The starting design is a 90-residue minibinder that sits against a DUF5615 domain-containing protein from the Parcubacteria group. Its structures and outcomes are all computed, with no affinity measurement behind them.

The target: MIAIIDEDLPRKLGGSLKKLGWGIKDVRDFGLGGKPDKEIISFAKECKAVLFSSDKDFANISKYPPKDYYGIVILDFPNEVSTDFIMEETERDLVKISPEDFKGNLIIIEPGKIRIRK

The starting design: DEERIIELPPEEQFVLKMYLLMIRMLKRIRDLKKSGDSKFGEEFIEILEKQVELAKKLAKELAKKLDLTDNDDLKAAEKDFEKYKKKLDQ

Predicted complex (target, then binder):
Amino acid sequence: MIAIIDEDLPRKLGGSLKKLGWGIKDVRDFGLGGKPDKEIISFAKECKAVLFSSDKDFANISKYPPKDYYGIVILDFPNEVSTDFIMEETERDLVKISPEDFKGNLIIIEPGKIRIRK
Amino acid sequence: DEERIIELPPEEQFVLKMYLLMIRMLKRIRDLKKSGDSKFGEEFIEILEKQVELAKKLAKELAKKLDLTDNDDLKAAEKDFEKYKKKLDQ
Repeated sequence: MIAIIDEDLPRKLGGSLKKLGWGIKDVRDFGLGGKPDKEIISFAKECKAVLFSSDKDFANISKYPPKDYYGIVILDFPNEVSTDFIMEETERDLVKISPEDFKGNLIIIEPGKIRIRK
Repeated sequence: DEERIIELPPEEQFVLKMYLLMIRMLKRIRDLKKSGDSKFGEEFIEILEKQVELAKKLAKELAKKLDLTDNDDLKAAEKDFEKYKKKLDQ
């Protein structure tokens, strides 16, 4: 599976996901830094990839219907936690999610909680 | 419009939230120290620091009582709290 890493997430997250067997495309490496959200999610769709972001605009199901995409994962963590905490929690949470649960779905990862909206 | 939820048991969530609140309190203590306040401000900061230390002892006791000392989510939160506290003490 391929993960698109939005620029609001730590670049180090890509390394963590690689250890889990993900292919990684960081938007900063594709000239998409600072681009509108619509361009970011369109890129993920073109790549048939799962979008990872902390921008809750991507969780707006009226604007971005999950069925039109290959998976939208929102990392919803408090601002005060460290990058390491986010990476470790995300790694632990991703192994609890079946690969078939990404495509067409919105997944929200919070401390201690995963919501999969189909 | 279906939603599936995978979450920690309520007791584990409570201890996790205690650590997240403590980290937030440390951030607030940092902000207060940066502002450089009066004598009353110093006493207020001391009170907050004591409250954080009490909350830490409670969270550790609760985690032990609930047999959560090996819980990876709680370990990560405790690790994050200690890292922040160490930076604040410098």

The binder's opening strand pairs with the target's backbone from G112 to K118. Its first helix lies against the target's P111 and E80. Its third helix and the preceding loop cover the target's S82, D84, F85, E88 and R92.

We begin with E to L at position 2, L to M at position 8 and D to T at position 80. Engineered into the starting design, these replacements are predicted to loosen binding. The binder's M8 keeps the backbone hydrogen bond to the target's G112, but L2 loses the one to K118. In the third helix, T80 gives up aspartate's hydrogen bonds to the target's S82, plausibly because it is shorter and uncharged. We cannot separate these losses.

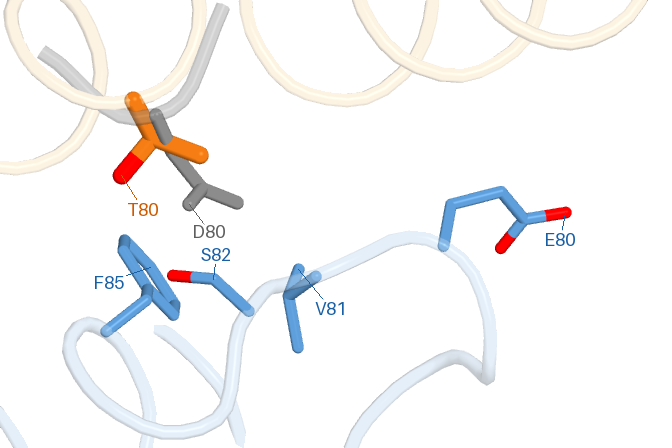
D to T at position 80 near the target's S82 and F85, with the old side chain gray, the new one orange and target residues blue. Throughout, dashed lines are the polar contacts of just the one model drawn; the text goes by what most predictions agree on, which may be fewer bonds.

Next come E to A at position 7, D to Q at position 72 and D to A at position 73, which appear to impair predicted binding. The binder's A7 still touches the target's K113, but both loop positions let go of its R92, and the third helix loses its salt bridges to E88 and D84. That may outweigh removing an acid from beside the target's E89.

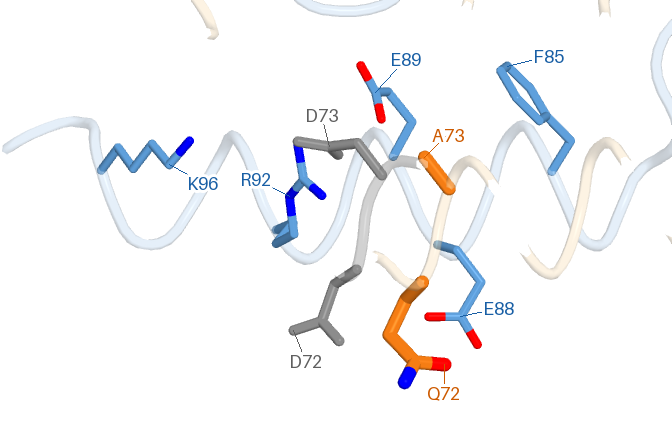
D to Q at position 72 and D to A at position 73, with the target's E88, E89 and R92.

Bottom line on K to Y at position 79: poorer predicted binding. The lysine, in the third helix, forms a salt bridge with the target's E88, whereas tyrosine finds no lasting partner. Small gains elsewhere do not compensate, suggesting that positive charge matters here.

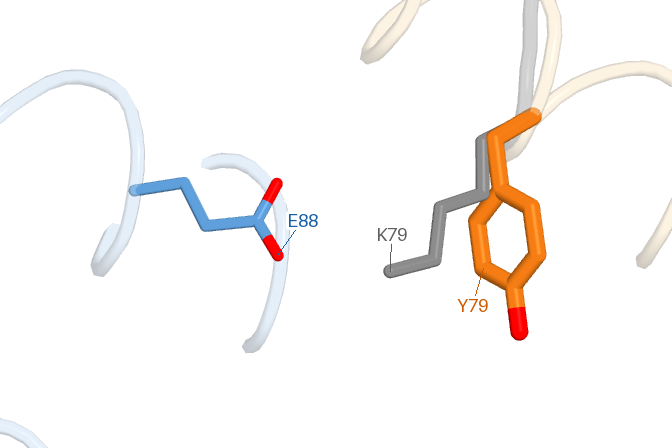
K to Y at position 79, with the target's E88.

Engineered into the starting design, A to P at position 76 tightens modelled binding. Alanine touches only the target's F85, while proline also reaches E88. The binder's D80 gains contact with F85, K27 and Y84 bond to the backbone of the target's E80, and D73 no longer crowds the target's E89. Proline's compact, rigid ring may seat this end of the third helix better. This becomes the best design so far.

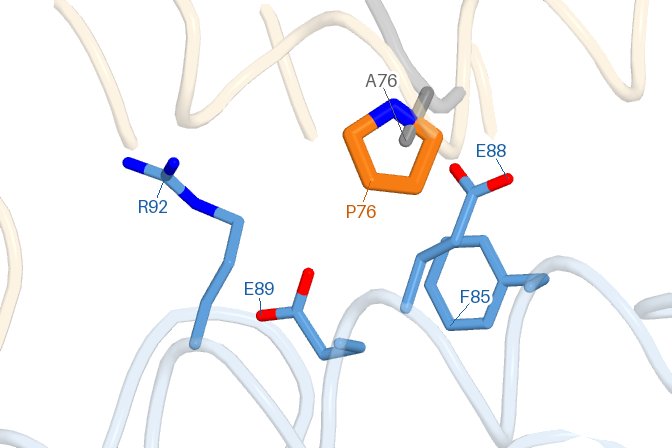
A to P at position 76, with the target's F85, E88 and R92.

Combining E to N at position 2, D to S at position 73 and P to G at position 76 appears to weaken predicted binding. The binder's N2 keeps its backbone bond, and S73 trades the salt bridge with the target's R92 for a hydrogen bond to E89. Glycine hardly reaches the target's F85, and the binder's L20 and D80 lose that ring too, a plausible source of the decline.

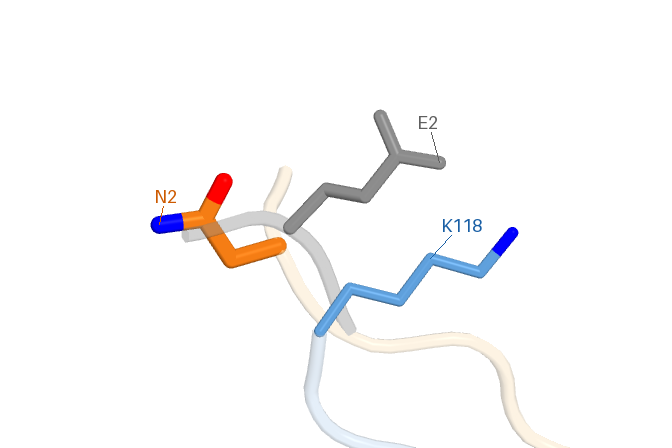
E to N at position 2, with the target's K118.

For L to I at position 20, A to L at position 77 and D to N at position 80, the bottom line is much poorer predicted binding. The binder's L77 gains the target's F85, but I20 and P76 lose it, with I20 touching P78 and P111 instead. The binder's N80 also drops the hydrogen bonds to the target's S82. The larger leucine may be displacing its neighbours, though no replacement is isolated.

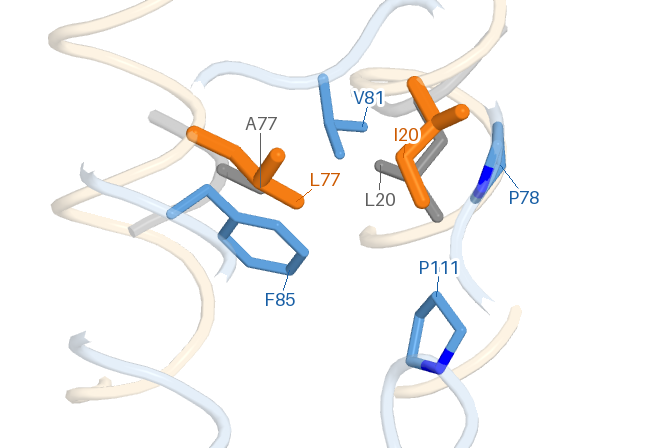
L to I at position 20 and A to L at position 77, with the target's P78, F85 and P111.

Engineered into the best design so far, D to H at position 1 is predicted to preserve binding. Both residues hydrogen-bond to the backbone of the target's K118, so the strand's tip seems tolerant. We keep aspartate.

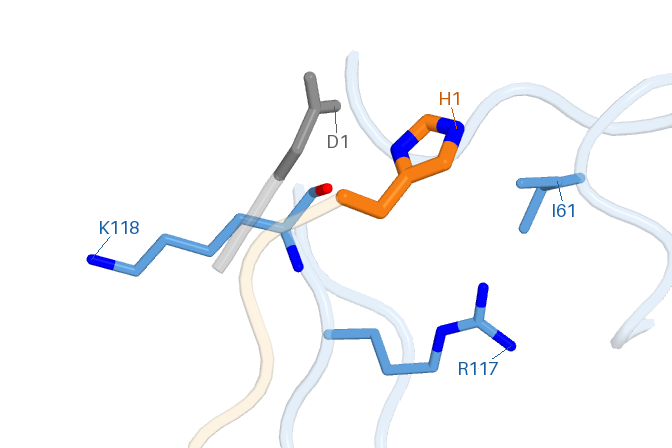
D to H at position 1, with the target's R117 and K118.

Together, E to D at position 7, L to F at position 16 and D to N at position 80 appear to impair predicted binding severely. The original residues meet the target's K113, P111, and S82 and F85, respectively. The variant has no reliable modelled placement, so contacts cannot tell us which change is responsible.

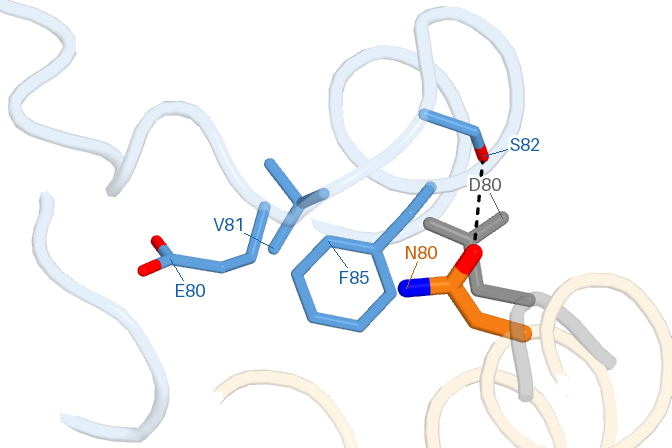
D to N at position 80, with the target's S82 and F85.

Bottom line on E to W at position 7: weaker predicted binding. Both side chains lie against the target's K113, so the contacts leave this unexplained. A bulky ring may simply suit that lysine less than a slender polar chain does.

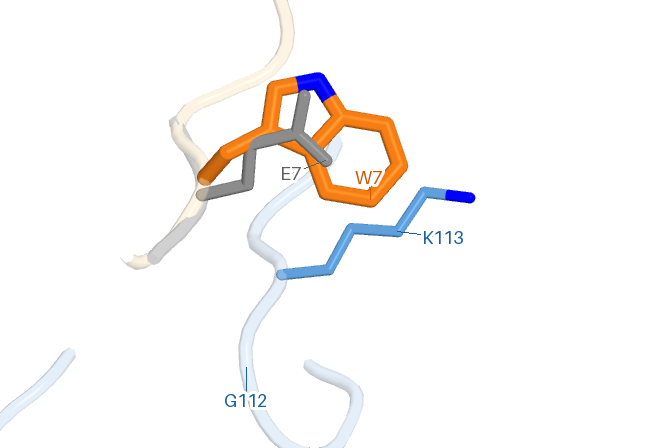
E to W at position 7, with the target's G112 and K113.

Built into the best design so far, I to V at position 6, L to W at position 20 and K to Y at position 79 loosen predicted binding greatly. The original residues engage the target's I114, F85 and P111, and E88, respectively; the variant cannot be placed with confidence. Tyrosine is already unfavourable alone, and the smaller valine or bulky tryptophan could add to the cost.

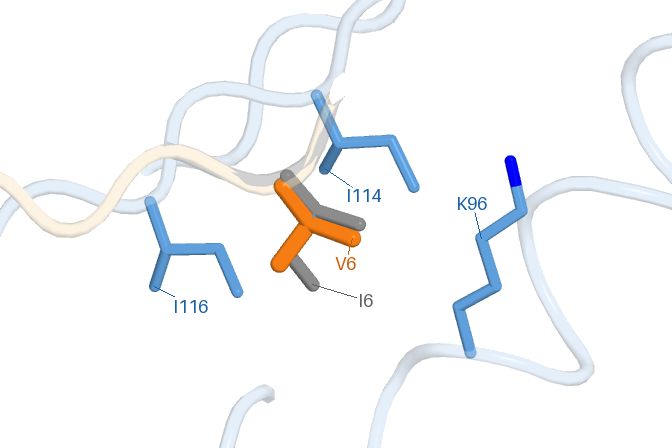
I to V at position 6, with the target's I114 and I116.

Changing D to P at position 72 appears to have no effect on predicted binding. Aspartate now only grazes the target's R92, while with proline the loop's backbone hydrogen-bonds to it. The bond brings no clear advantage, and aspartate stays.

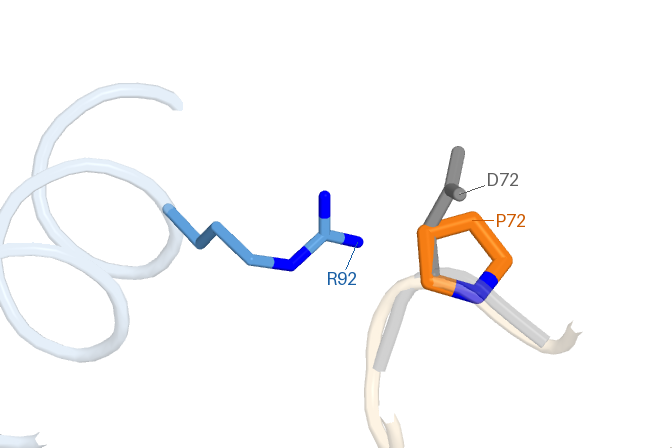
D to P at position 72, with the target's R92.

Bottom line on R to V at position 4: predicted binding essentially unaffected. Valine loses the salt bridge to the target's D101 and side-chain contact with I116, but keeps the backbone bond to I116. Strand pairing seems to matter more here than charge, and valine generally suits strands. We retain arginine.

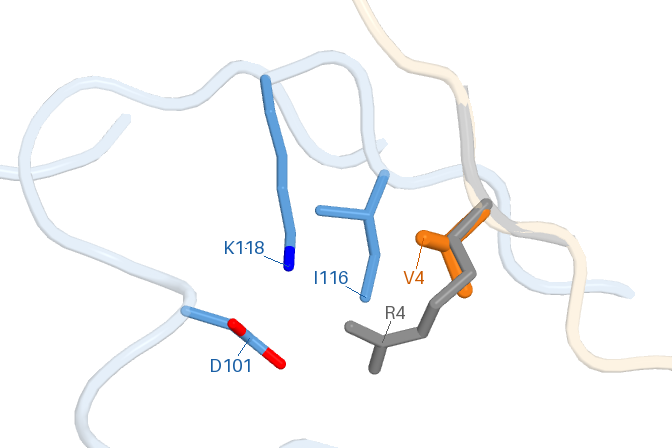
R to V at position 4, with the target's D101 and I116.

Introduced together, K to S at position 27, D to S at position 73 and K to R at position 79 tighten modelled binding. The binder's S27 largely withdraws from the target's E80, S73 gives up the salt bridge to R92, and R79 keeps the one to E88. These contacts do not explain a gain. Arginine may hold E88 better, or serine may sit more comfortably near acidic E89, but neither is tested alone. We carry all three into the new best design so far.

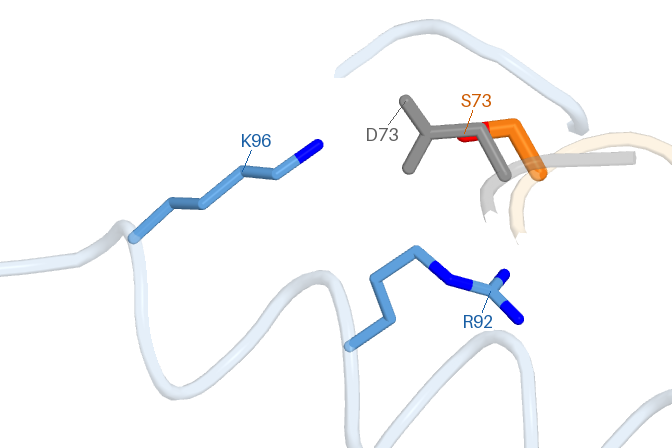
D to S at position 73, with the target's R92 and K96.

Changing E to Q at position 7 appears to leave predicted binding as it is. Glutamine lies against the target's K113 just as glutamate does, suggesting that shape counts for more than charge here. Glutamate stays.

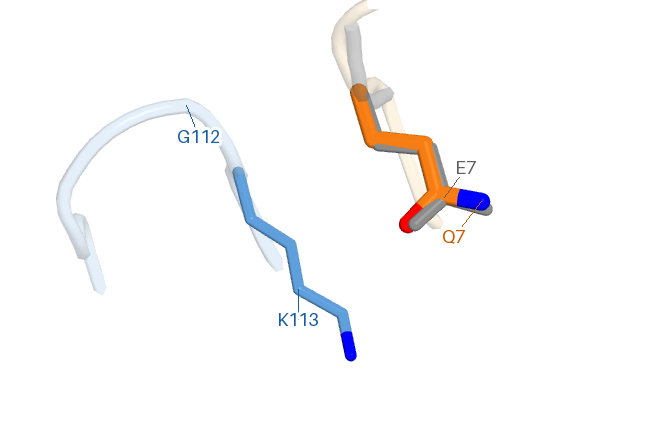
E to Q at position 7, with the target's G112 and K113.

Bottom line on P to G at position 76, on its own: poorer predicted binding. Glycine scarcely meets the target's F85 and E88, and the binder's D72 loses its backbone bond to R92. The binder's S73 gains a bond to the target's E89, but this apparently cannot replace proline's surface and rigidity.

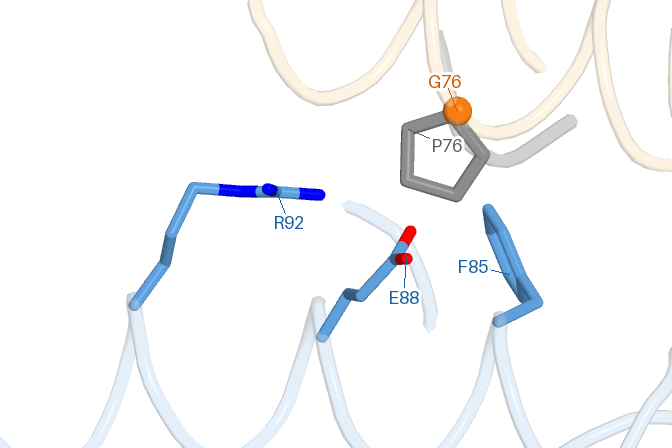
P to G at position 76, with the target's F85, E88 and R92.

Engineered into the updated design, D to H at position 1 again preserves predicted binding. Histidine exchanges the backbone bond to the target's K118 for a hydrogen bond and close contact with R117. The trade seems even, and we keep aspartate.

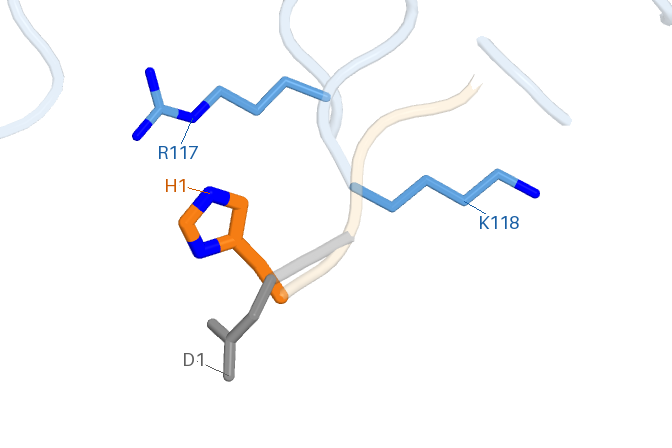
D to H at position 1, with the target's R117 and K118.

Changing P to K at position 76 appears to impair predicted binding sharply. Lysine still touches the target's F85 and E88, but brings positive charge close to R92, and the binder's D72 loses its backbone bond to that arginine. Repulsion, along with lost rigidity, is a likely explanation.

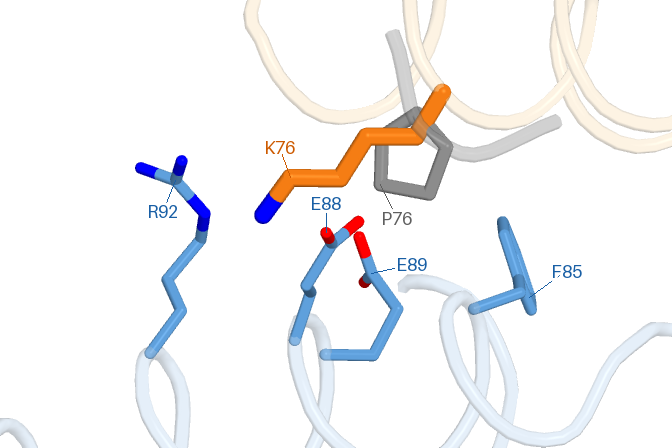
P to K at position 76, with the target's F85, E88 and R92.

For E to L at position 2, E to D at position 3 and Y to K at position 84, the bottom line is little change in predicted binding. The binder's L2 loses its backbone bond to the target's K118, while D3 adds a salt bridge to R115 and K84 bonds to the backbone of the target's E80. Gains and losses may cancel, and none is carried forward.

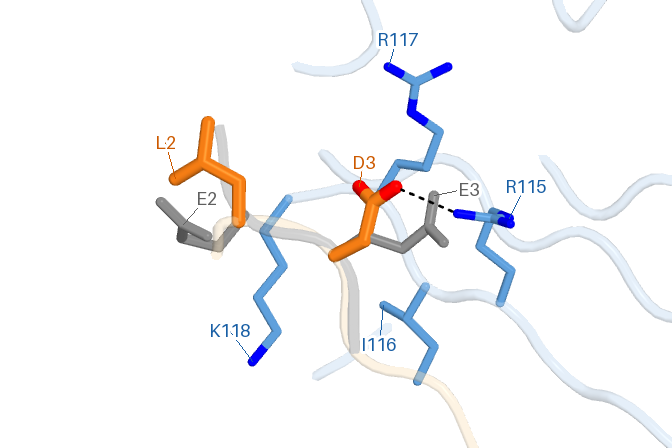
E to L at position 2 and E to D at position 3, with the target's R115, R117 and K118.

The best design overall therefore carries S27, S73, P76 and R79. It has a confidently modelled interface and is predicted to bind better than the start.

Its sequence: DEERIIELPPEEQFVLKMYLLMIRMLSRIRDLKKSGDSKFGEEFIEILEKQVELAKKLAKELAKKLDLTDNDSLKPAERDFEKYKKKLDQ

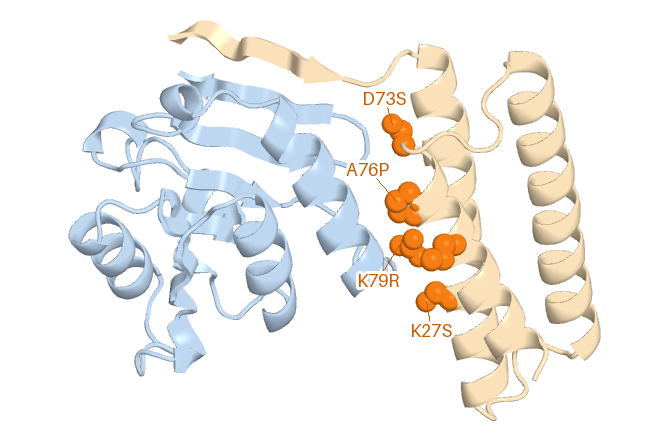
The final complex, with the target pale blue, the binder pale orange and side chains that differ from the start as orange spheres.

So what does this target want? The predictions favour a strand paired along its G112 to K118. Binder positions 1 and 4 tolerate the changes tried, while position 7 does better with glutamate or glutamine than tryptophan. The favoured design keeps hydrophobic I6 against the target's I114, L16 and L20 at its P111, and R24 paired with its E80.

Around the target's F85, the clearest predicted preference is for compact, rigid proline at binder position 76. Positive side chains at binder positions 79 and 83 meet the target's E88 and D84, and aspartate at binder position 80 hydrogen-bonds to its S82. Every variant replacing that aspartate fares worse, though always alongside other changes. Serines at binder positions 27 and 73 are supported only in combination with R79. The predictions argue against glycine at position 76, a lysine there that approaches the target's R92, and tyrosine in place of the positive charge facing its E88.